Thioredoxin, target: MATIEIGKDDFKDIVSKEGIVILHWWAVWCGPCHSFSPVFEQASEQYPDIRFGKIDIEKEPELADAFAVRSLPTVMALRDGLMLFERAGELSAAELEELIRQVRALDMNEVRQRVVELRSQQ
Starting minibinder, 79 residues: NRLEAFLEENPLYFVSQASDRDYEVAVEAEGDEVVFYIEDEDGERYRYVAPVDEDLDDNDLFLAIIKQANEYIDEIANQ

Predicted complex (target, then binder):
């Protein structure tokens, strides 16, 4: 599956669906982002059940501001609309594969129960 | 109400970093306001309440809530 360019107007719909979404926050002036891009694109072909989205922070400053993206590249992993991992810096292929393994291994019933627990502190 | 339905369809939970520390965030609606539940990695818990602009469309509402949560995280991290 090819990677998706994500903007403000389609961000919510893309990340809110059931399943795993991996996000790459990047900019043209970011050298390490260009080294990471082939790793990210290759993973998108290896994991067709995962959505791989790219967000150009120069084109999407409102998204970058909302998510407090301060360094590039930044990788975020979401599952079933919940943002579960954030990794600053260039990931190797092995590191990206490990992130995917961790997201796939999560017990989402436990994650949803954690959400309820956080809210119960009223 | 619209905010309550929106947050049922779009449950916001995320782990976010500030100053090399992790923060967990969950939200819920109370009337026309959003309640933010934040826990830092030492287990300290924070509760904030903020109104939302009900004229925002769904995309802008989603981003406004995320932005507000990250602003509270920054306040906690800069204490």
């Amino acid at each position: 599956m090819a990677t998706i360019e994500i903007g403000k107007d389609d961000f919510k719909d893309i990340v809110s669906k059931e399943g795993i979404v991996i996000l790459h926050w990047w900019a043209v002036w970011c050298g390490p982002c260009h080294s990471f891009s082939p790793v990210f694109e290759q993973a998108s072909e290896q994991y067709p059940d995962i959505r791989f989205g790219k967000i150009d922070i120069e084109k999407e400053p409102e998204l970058a501001d909302a998510f407090a993206v301060r360094s590039l590249p930044t990788v975020m992993a979401l599952r079933d609309g919940l943002m579960l991992f954030e990794r600053a810096g260039e990931l190797s292929a092995a590191e990206l594969e490990e992130l995917i393994r961790q997201v796939r291994a999560l017990d989402m019933n436990e994650v949803r129960q954690r959400v309820v627990e956080l809210r119960s502190q009223q | 109400n619209r905010l309550e339905a929106f947050l049922e369809e779009n449950p916001l939970y995320f782990v976010s970093q500030a100053s090399d520390r992790d923060y967990e965030v969950a939200v819920e609606a109370e009337g026309d306001e959003v309640v933010f539940y934040i826990e830092d990695e030492d287990g300290e818990r924070y509760r904030y309440v903020a109104p939302v602009d009900e004229d925002l469309d769904d995309n802008d509402l989603f981003l406004a809530i995320i932005k507000q949560a990250n602003e509270y995280i920054d306040e906690i991290a800069n204490q």

Our target was thioredoxin from *Archangium*, a member of a well-known family of small proteins that reduce disulfide bonds in other proteins. The effects I describe come from a structure prediction model, as do the structures themselves, and real binding may look different.

The site had three parts. One was a strand on the target, Leu82 to Leu84, with Glu86 just beyond. The second was the target's last helix, where Arg114, Val115 and Leu118 led on to Arg119. The third was a patch formed by Lys8, Phe11, Lys12, Leu63, Asp65, Ala66 and Phe67, with Arg70 nearby. It was a greasy surface ringed with charge, much of it positive.

The starting binder met the strand with its own first strand, where Tyr13 and Val15 made backbone hydrogen bonds to the target's Met83. Its second and third strands faced the last helix, and its second helix covered the patch around Phe11 and Phe67. That design was our first baseline. Each variant was compared with the baseline of the moment and replaced it only if it was predicted to bind better.

## Variant 1: Glu33Asp

This substitution, on the binder's third strand, was predicted to be tolerated, with binding about level with the baseline. Glu33 had no steady contact with the target, and neither did Asp33. The charge stayed the same and only the side chain's length changed, which probably mattered little so far from the target. The baseline stayed as it was.

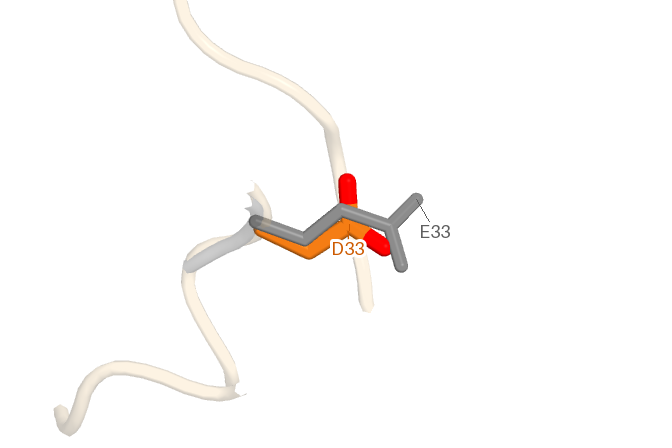
Glu33Asp, with the old side chain in gray and the new one in orange; no target residue, which would be blue, is close enough to be drawn. Each close-up shows one of several predicted models, with close polar atoms joined by dashes; the discussion ignores those that don't recur across predictions.

## Variant 2: Glu24Gly/Asp58His/Asp60Gly

Together these three were predicted to be damaging, and the baseline was kept. In the baseline, the binder's Glu24 formed a salt bridge with the target's Arg114 and lay against Leu118, while Asp60 formed another with Lys8. Glycine has no side chain to do either job, so both bridges vanished. His58 did settle against the target's Lys12. Losing two charge pairs probably outweighed that, though the three changes were never separated.

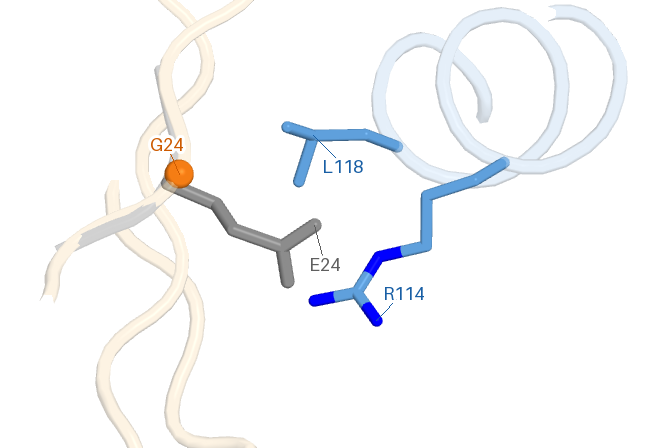
Glu24Gly beside the target's Arg114 and Leu118.

## Variant 3: Tyr37Phe

Predicted binding was about the same, so the baseline did not change. Tyr37, on the binder's third strand, had rested on the target's Leu118, Arg119 and Gln121. Phe37 held on to the first two and gave up Gln121. The aromatic ring seems to have been the useful part here, with the hydroxyl adding little.

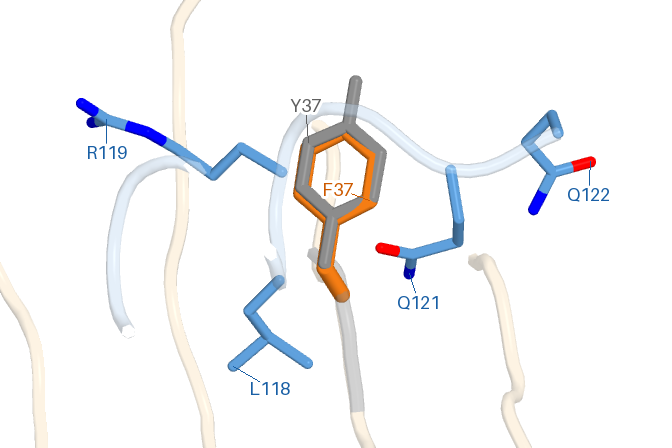
Tyr37Phe, with the target's Leu118, Arg119, Gln121 and Gln122.

## Variant 4: Leu63Ala

This single substitution was expected to hurt, and we stayed with the baseline. On the binder's second helix, Leu63 had pressed against the target's Lys8, Leu63 and Ala66. Note the coincidence of numbering: there is a Leu63 on each side. Ala63 kept only a faint contact with Ala66. The likely reason is simple: alanine was too small to cover this greasy spot.

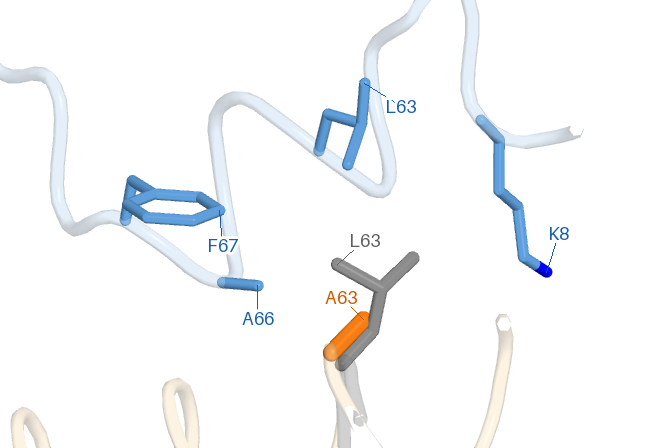
Leu63Ala on the binder, facing the target's Lys8, Leu63, Ala66 and Phe67.

## Variant 5: Arg45Ser

Here the prediction was no real change, and the baseline stood. Arg45, on the binder's fourth strand, sat near the target's Arg114, positive beside positive. Ser45 removed that clash of charge and gained a hydrogen bond to Gln121, while the binder's Tyr37 lost its own contact with Gln121. The gains and losses may roughly have cancelled.

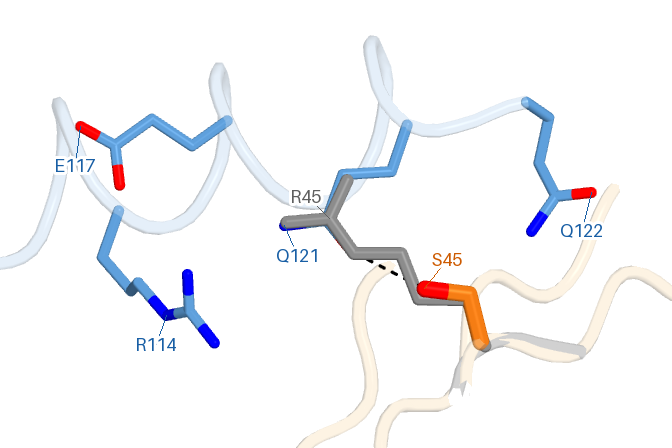
Arg45Ser near the target's Arg114, Glu117, Gln121 and Gln122.

## Variant 6: Arg47Lys

This one too was predicted to be tolerated, neither gaining nor losing noticeably, and it was not carried forward. Arg47 lay on the fourth strand without a steady target contact. Lys47 just grazed Gln121. One positive side chain had replaced another at the margin of the interface, so a flat result is unsurprising.

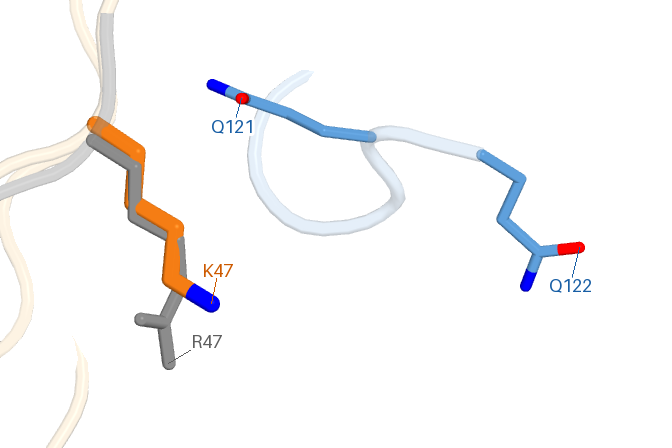
Arg47Lys, with the target's Gln121 and Gln122 nearby.

## Variant 7: Ala18Arg/Tyr37Phe/Leu63Ile

This combination was predicted to bind better, and it became the new baseline. Ile63 still covered the target's Lys8 and Leu63, though not Ala66, and Phe37 kept Leu118 and Arg119. Arg18, at the end of the binder's first strand, came near the target's Arg70, a pairing of like charges that should not help by itself.

The contacts do not account for the gain. Tyr37Phe alone had been neutral, so the benefit probably came from Ala18Arg, Leu63Ile or the three acting together. We could not tell which.

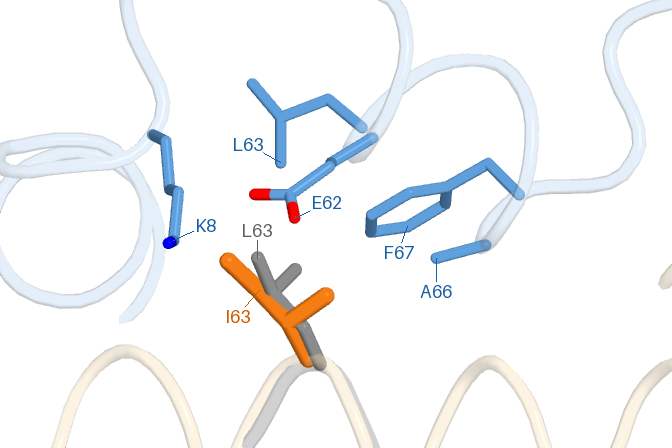
Leu63Ile on the binder, against the target's Lys8, Glu62, Leu63, Ala66 and Phe67.

## Variant 8: Val15Leu/Glu28Val/Asp60Leu

Against the new baseline, this trio was computed to be unfavorable and was set aside. Leu15 kept the backbone hydrogen bonds to Met83 and added contact with the target's Leu84. Val28 rested on Arg119. But Leu60 replaced a salt bridge to Lys8 with mere contact, and the binder's Ser16 lost its hydrogen bond to Glu86. More greasy contact apparently did not make up for the lost polar pairings, though no single change can be blamed.

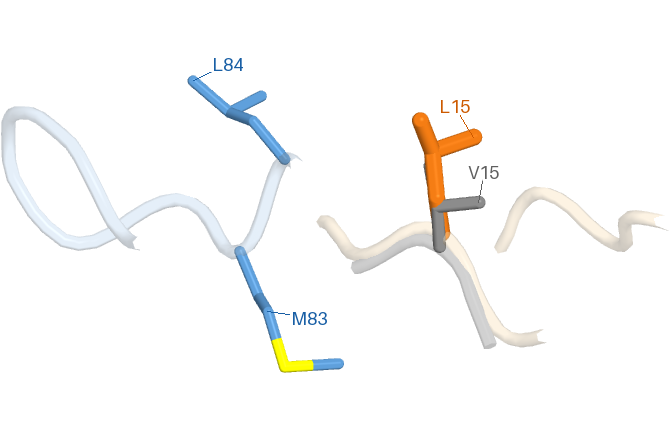
Val15Leu beside the target's Met83 and Leu84.

## Variant 9: Glu24Asp/Arg45Lys/Asp74Glu

Predicted binding was weaker, so the baseline held. Each substitution preserved the charge, yet the contacts shifted. Asp24 still bridged to the target's Arg114. Lys45 lost the hydrogen bond that Arg45 had made to the backbone of Glu117. Glu74, on the second helix, no longer reached Arg70, where Asp74 had formed a salt bridge. That lost bridge is a plausible cause, but hydrogen bonds from the binder's Ser16 and Gln17 to Glu86 disappeared as well.

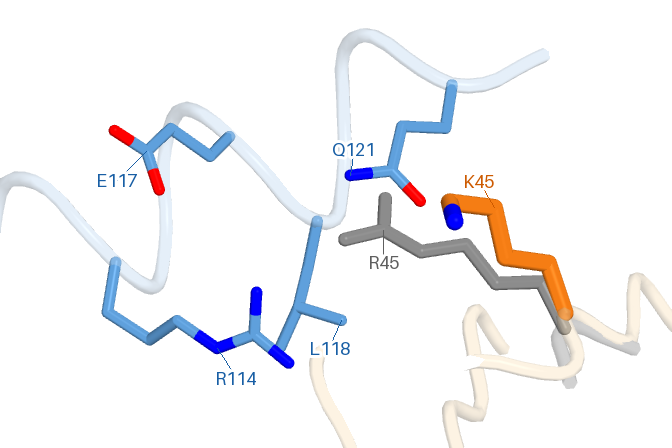
Arg45Lys, with the target's Arg114, Glu117, Leu118 and Gln121.

## Variant 10: Pro11Tyr/Ile38Gln/Arg45His

This set was predicted to be strongly damaging, and nothing was carried forward. Curiously, Tyr11 made more contact than Pro11 had, reaching Leu82, Val115 and Arg119 on the target. Gln38 only grazed Leu118, much as Ile38 had. His45 still touched Gln121 but lost the hydrogen bond to the backbone of Glu117. That one loss hardly explains so large a drop, and the cause remains open.

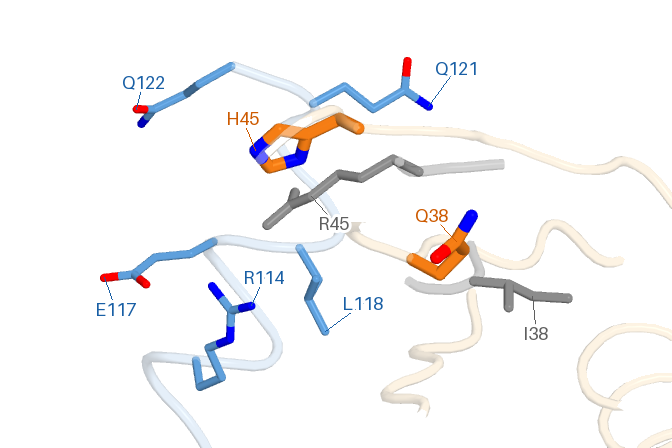
Arg45His and Ile38Gln, around the target's Arg114, Glu117, Leu118, Gln121 and Gln122.

## Variant 11: Glu28Thr/Arg45Lys/Phe62Met

As a group these were predicted to be tolerated, with binding level with the baseline, which we kept. Met62, on the second helix, still covered the target's Phe11 and Lys12, as Phe62 had. Thr28 brushed Arg119 just as Glu28 did. Lys45 gave up the bond to Glu117's backbone again, this time without a predicted net cost. Methionine is also large and greasy, which may be why it could stand in for phenylalanine.

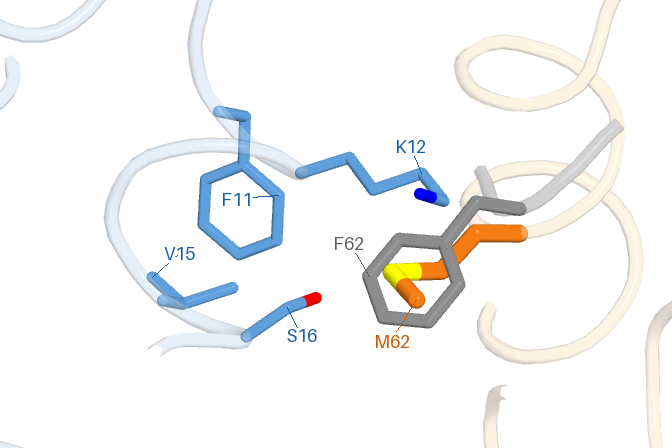
Phe62Met over the target's Phe11, Lys12, Val15 and Ser16.

## Variant 12: Tyr13Trp/Ala26Leu/Asp58Ala

Binding was predicted to be much weaker, and the baseline remained. Trp13 touched Leu82, Leu84, Val111 and Val115, but the backbone hydrogen bonds between residue 13 and the target's Met83 were gone. Leu26 spread over Leu118 and Arg119. Meanwhile, Val27 lost its backbone hydrogen bond to Arg119, and Phe37 left Leu118 and Arg119. The larger side chains may have pushed the strands out of place, although the three changes came as a set.

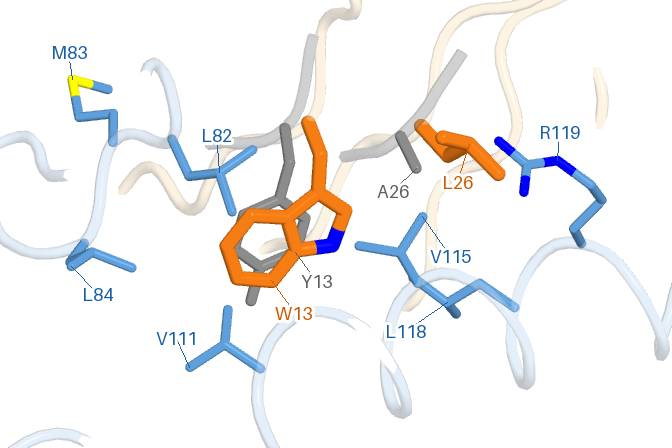
Tyr13Trp and Ala26Leu, with the target's Leu82, Met83, Leu84, Val111, Val115, Leu118 and Arg119.

## Variant 13: Pro11Asn

On its own, this loop substitution was predicted to make no clear difference, and the baseline stayed. Pro11 had only light contact with the target's Gly81, Leu82 and Arg119. Asn11 exchanged that for a hydrogen bond to Arg119. A polar side chain evidently suited this edge about as well as proline did.

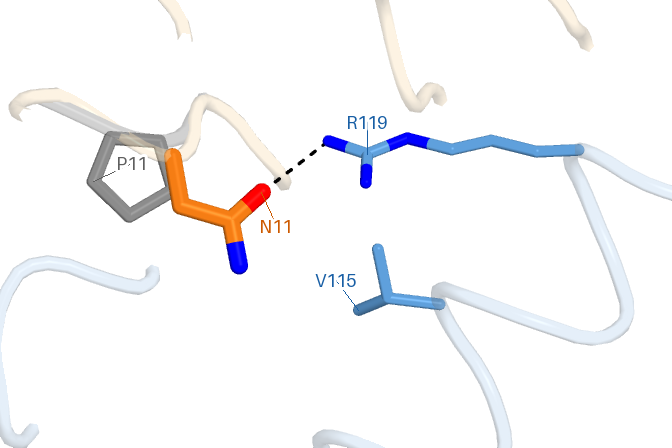
Pro11Asn near the target's Val115 and Arg119.

## Variant 14: Leu12Ile

This small change was predicted to be advantageous, and it gave us a new baseline. Neither Leu12 nor Ile12, on the binder's first strand, had a steady contact with the target. The only gain at the interface was nearby, where the binder's Asn10 came to rest on Lys12. Isoleucine's branched side chain generally suits strands, so the benefit may lie within the binder, but the contacts do not settle it.

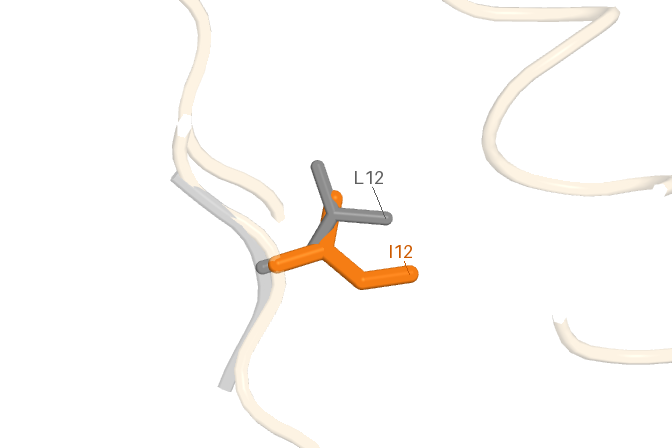
Leu12Ile on the binder's first strand; no target residue is close enough to be drawn.

## Variant 15: Phe14Ile

Measured against that baseline, predicted binding was much the same, and the substitution was not adopted. Phe14 had covered the target's Met83, and Ile14 did so too. Around it, Asn10 gained a hydrogen bond to Lys12, while Asn59 lost the one to Asp9's backbone. The spot seems to need a greasy side chain, not specifically an aromatic one.

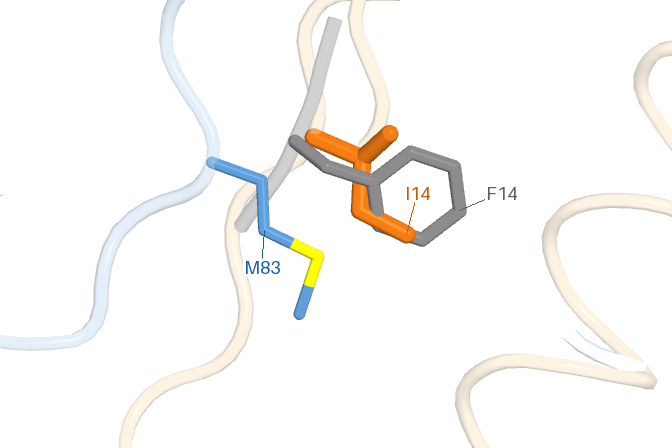
Phe14Ile against the target's Met83.

## Variant 16: Glu4Arg/Val25Ala/Glu30Asp

All three together were predicted to be tolerated, and the baseline was unchanged. Residues 4 and 30 had no steady contact with the target before or after, even though Glu4Arg reversed a charge. Residue 25 only skimmed Leu118 as either valine or alanine. With so little at stake at the interface, a neutral result makes sense.

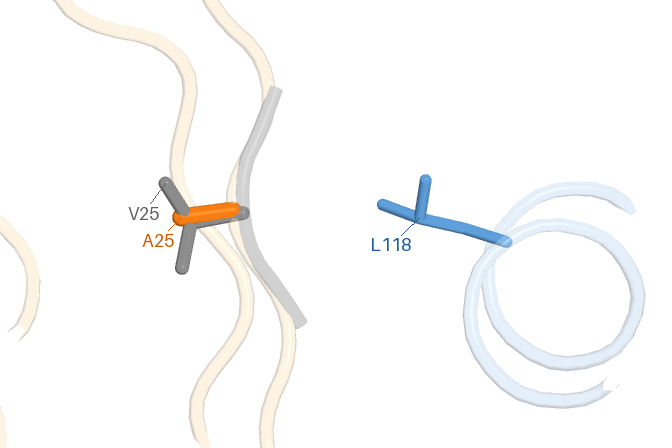
Val25Ala near the target's Leu118.

## Variant 17: Val27Asp/Arg45Lys/Asn70Trp

This group was predicted to be severely damaging and was dropped. Asp27 kept the backbone hydrogen bond to Arg119. Trp70 spread across Phe67, Ala68, Met83 and Glu86, but Asn70's hydrogen bond to the backbone of Ala66 was lost. Tryptophan cannot replace asparagine's amide, and its bulk may have disturbed the fit. Even so, the individual contributions were not separated.

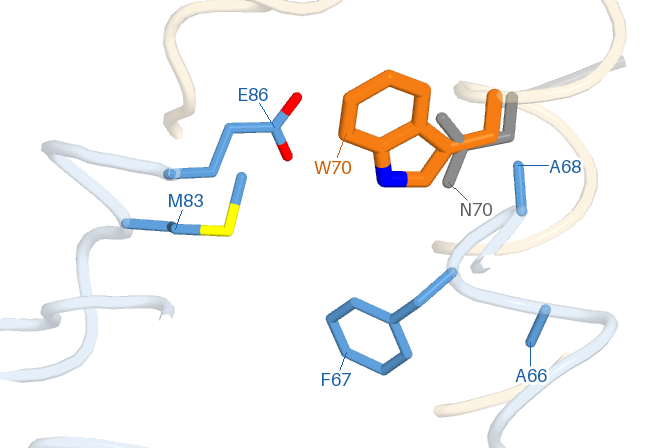
Asn70Trp among the target's Ala66, Phe67, Ala68, Met83 and Glu86.

## Variant 18: Val15Ile/Glu24Tyr/Ile66Lys

Here too, binding was predicted to be far weaker, and the baseline was retained. Ile15 kept its backbone bonds to Met83 and added contact with Leu84. Tyr24 lost the salt bridge to Arg114 and only skimmed that residue and Leu118. Lys66 still lay on the target's Phe67, but put a charge where Ile66 had been greasy. The changes at 24 and 66 are both reasonable suspects.

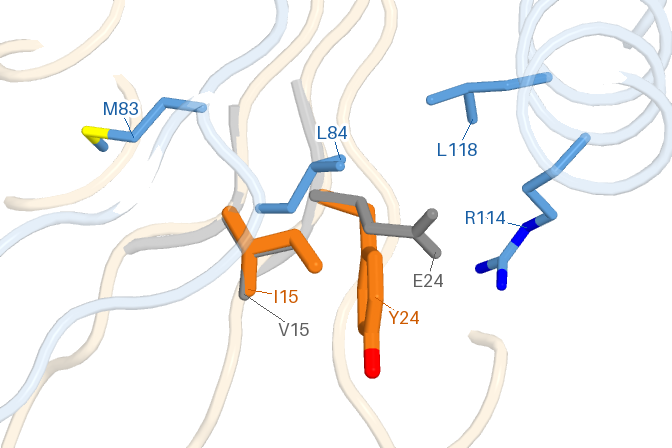
Val15Ile and Glu24Tyr, with the target's Met83, Leu84, Arg114 and Leu118.

## The best design

The best design was therefore the Leu12Ile variant, which also carried Ala18Arg, Tyr37Phe and Leu63Ile. It was predicted to bind much better than the starting design.

Final sequence: NRLEAFLEENPIYFVSQRSDRDYEVAVEAEGDEVVFFIEDEDGERYRYVAPVDEDLDDNDLFIAIIKQANEYIDEIANQ

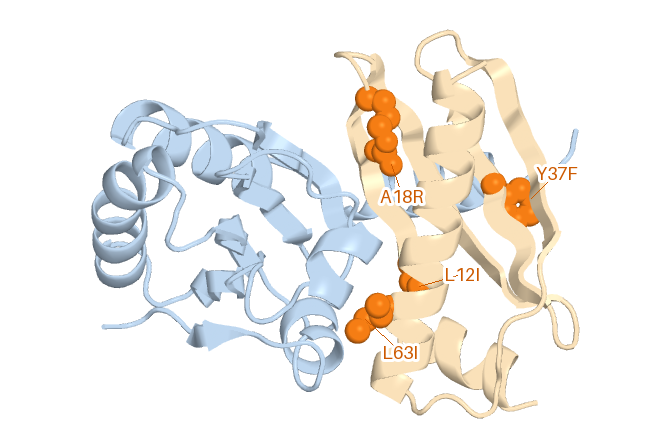
The whole final complex, with the target in pale blue, the binder in pale orange and the side chains that differ from the start as orange spheres.

## What this site wants from a binder

The predictions favor a first strand that keeps its backbone bonds to the target's Met83. Tyr13 served well there, and the set containing tryptophan fared badly. Position 14 needs something greasy, either Phe or Ile. Val15 is the safer choice, since Leu and Ile appeared only in losing sets. Isoleucine is favored at position 12, away from the contacts.

Facing the last helix, they favor Glu24 opposite Arg114. Gly, Asp and Tyr all came in weaker sets, although Asp kept the salt bridge. Position 37 wants an aromatic ring, and Tyr or Phe will do. Position 45 is more forgiving: Ser was tolerated alone, and Lys in one set of three.

On the second helix, position 63 wants a mid-sized greasy residue, Leu or Ile, because Ala alone was too small. Position 62 accepted Met as well as Phe. Keeping Asp60 near Lys8, Asp74 near Arg70 and Asn70 on the backbone of Ala66 is also favored, though each was tested only in combination.

What to avoid, on these predictions, is giving up charge pairs or hydrogen bonds for bulk. Several variants gained greasy contact and were still expected to bind less well.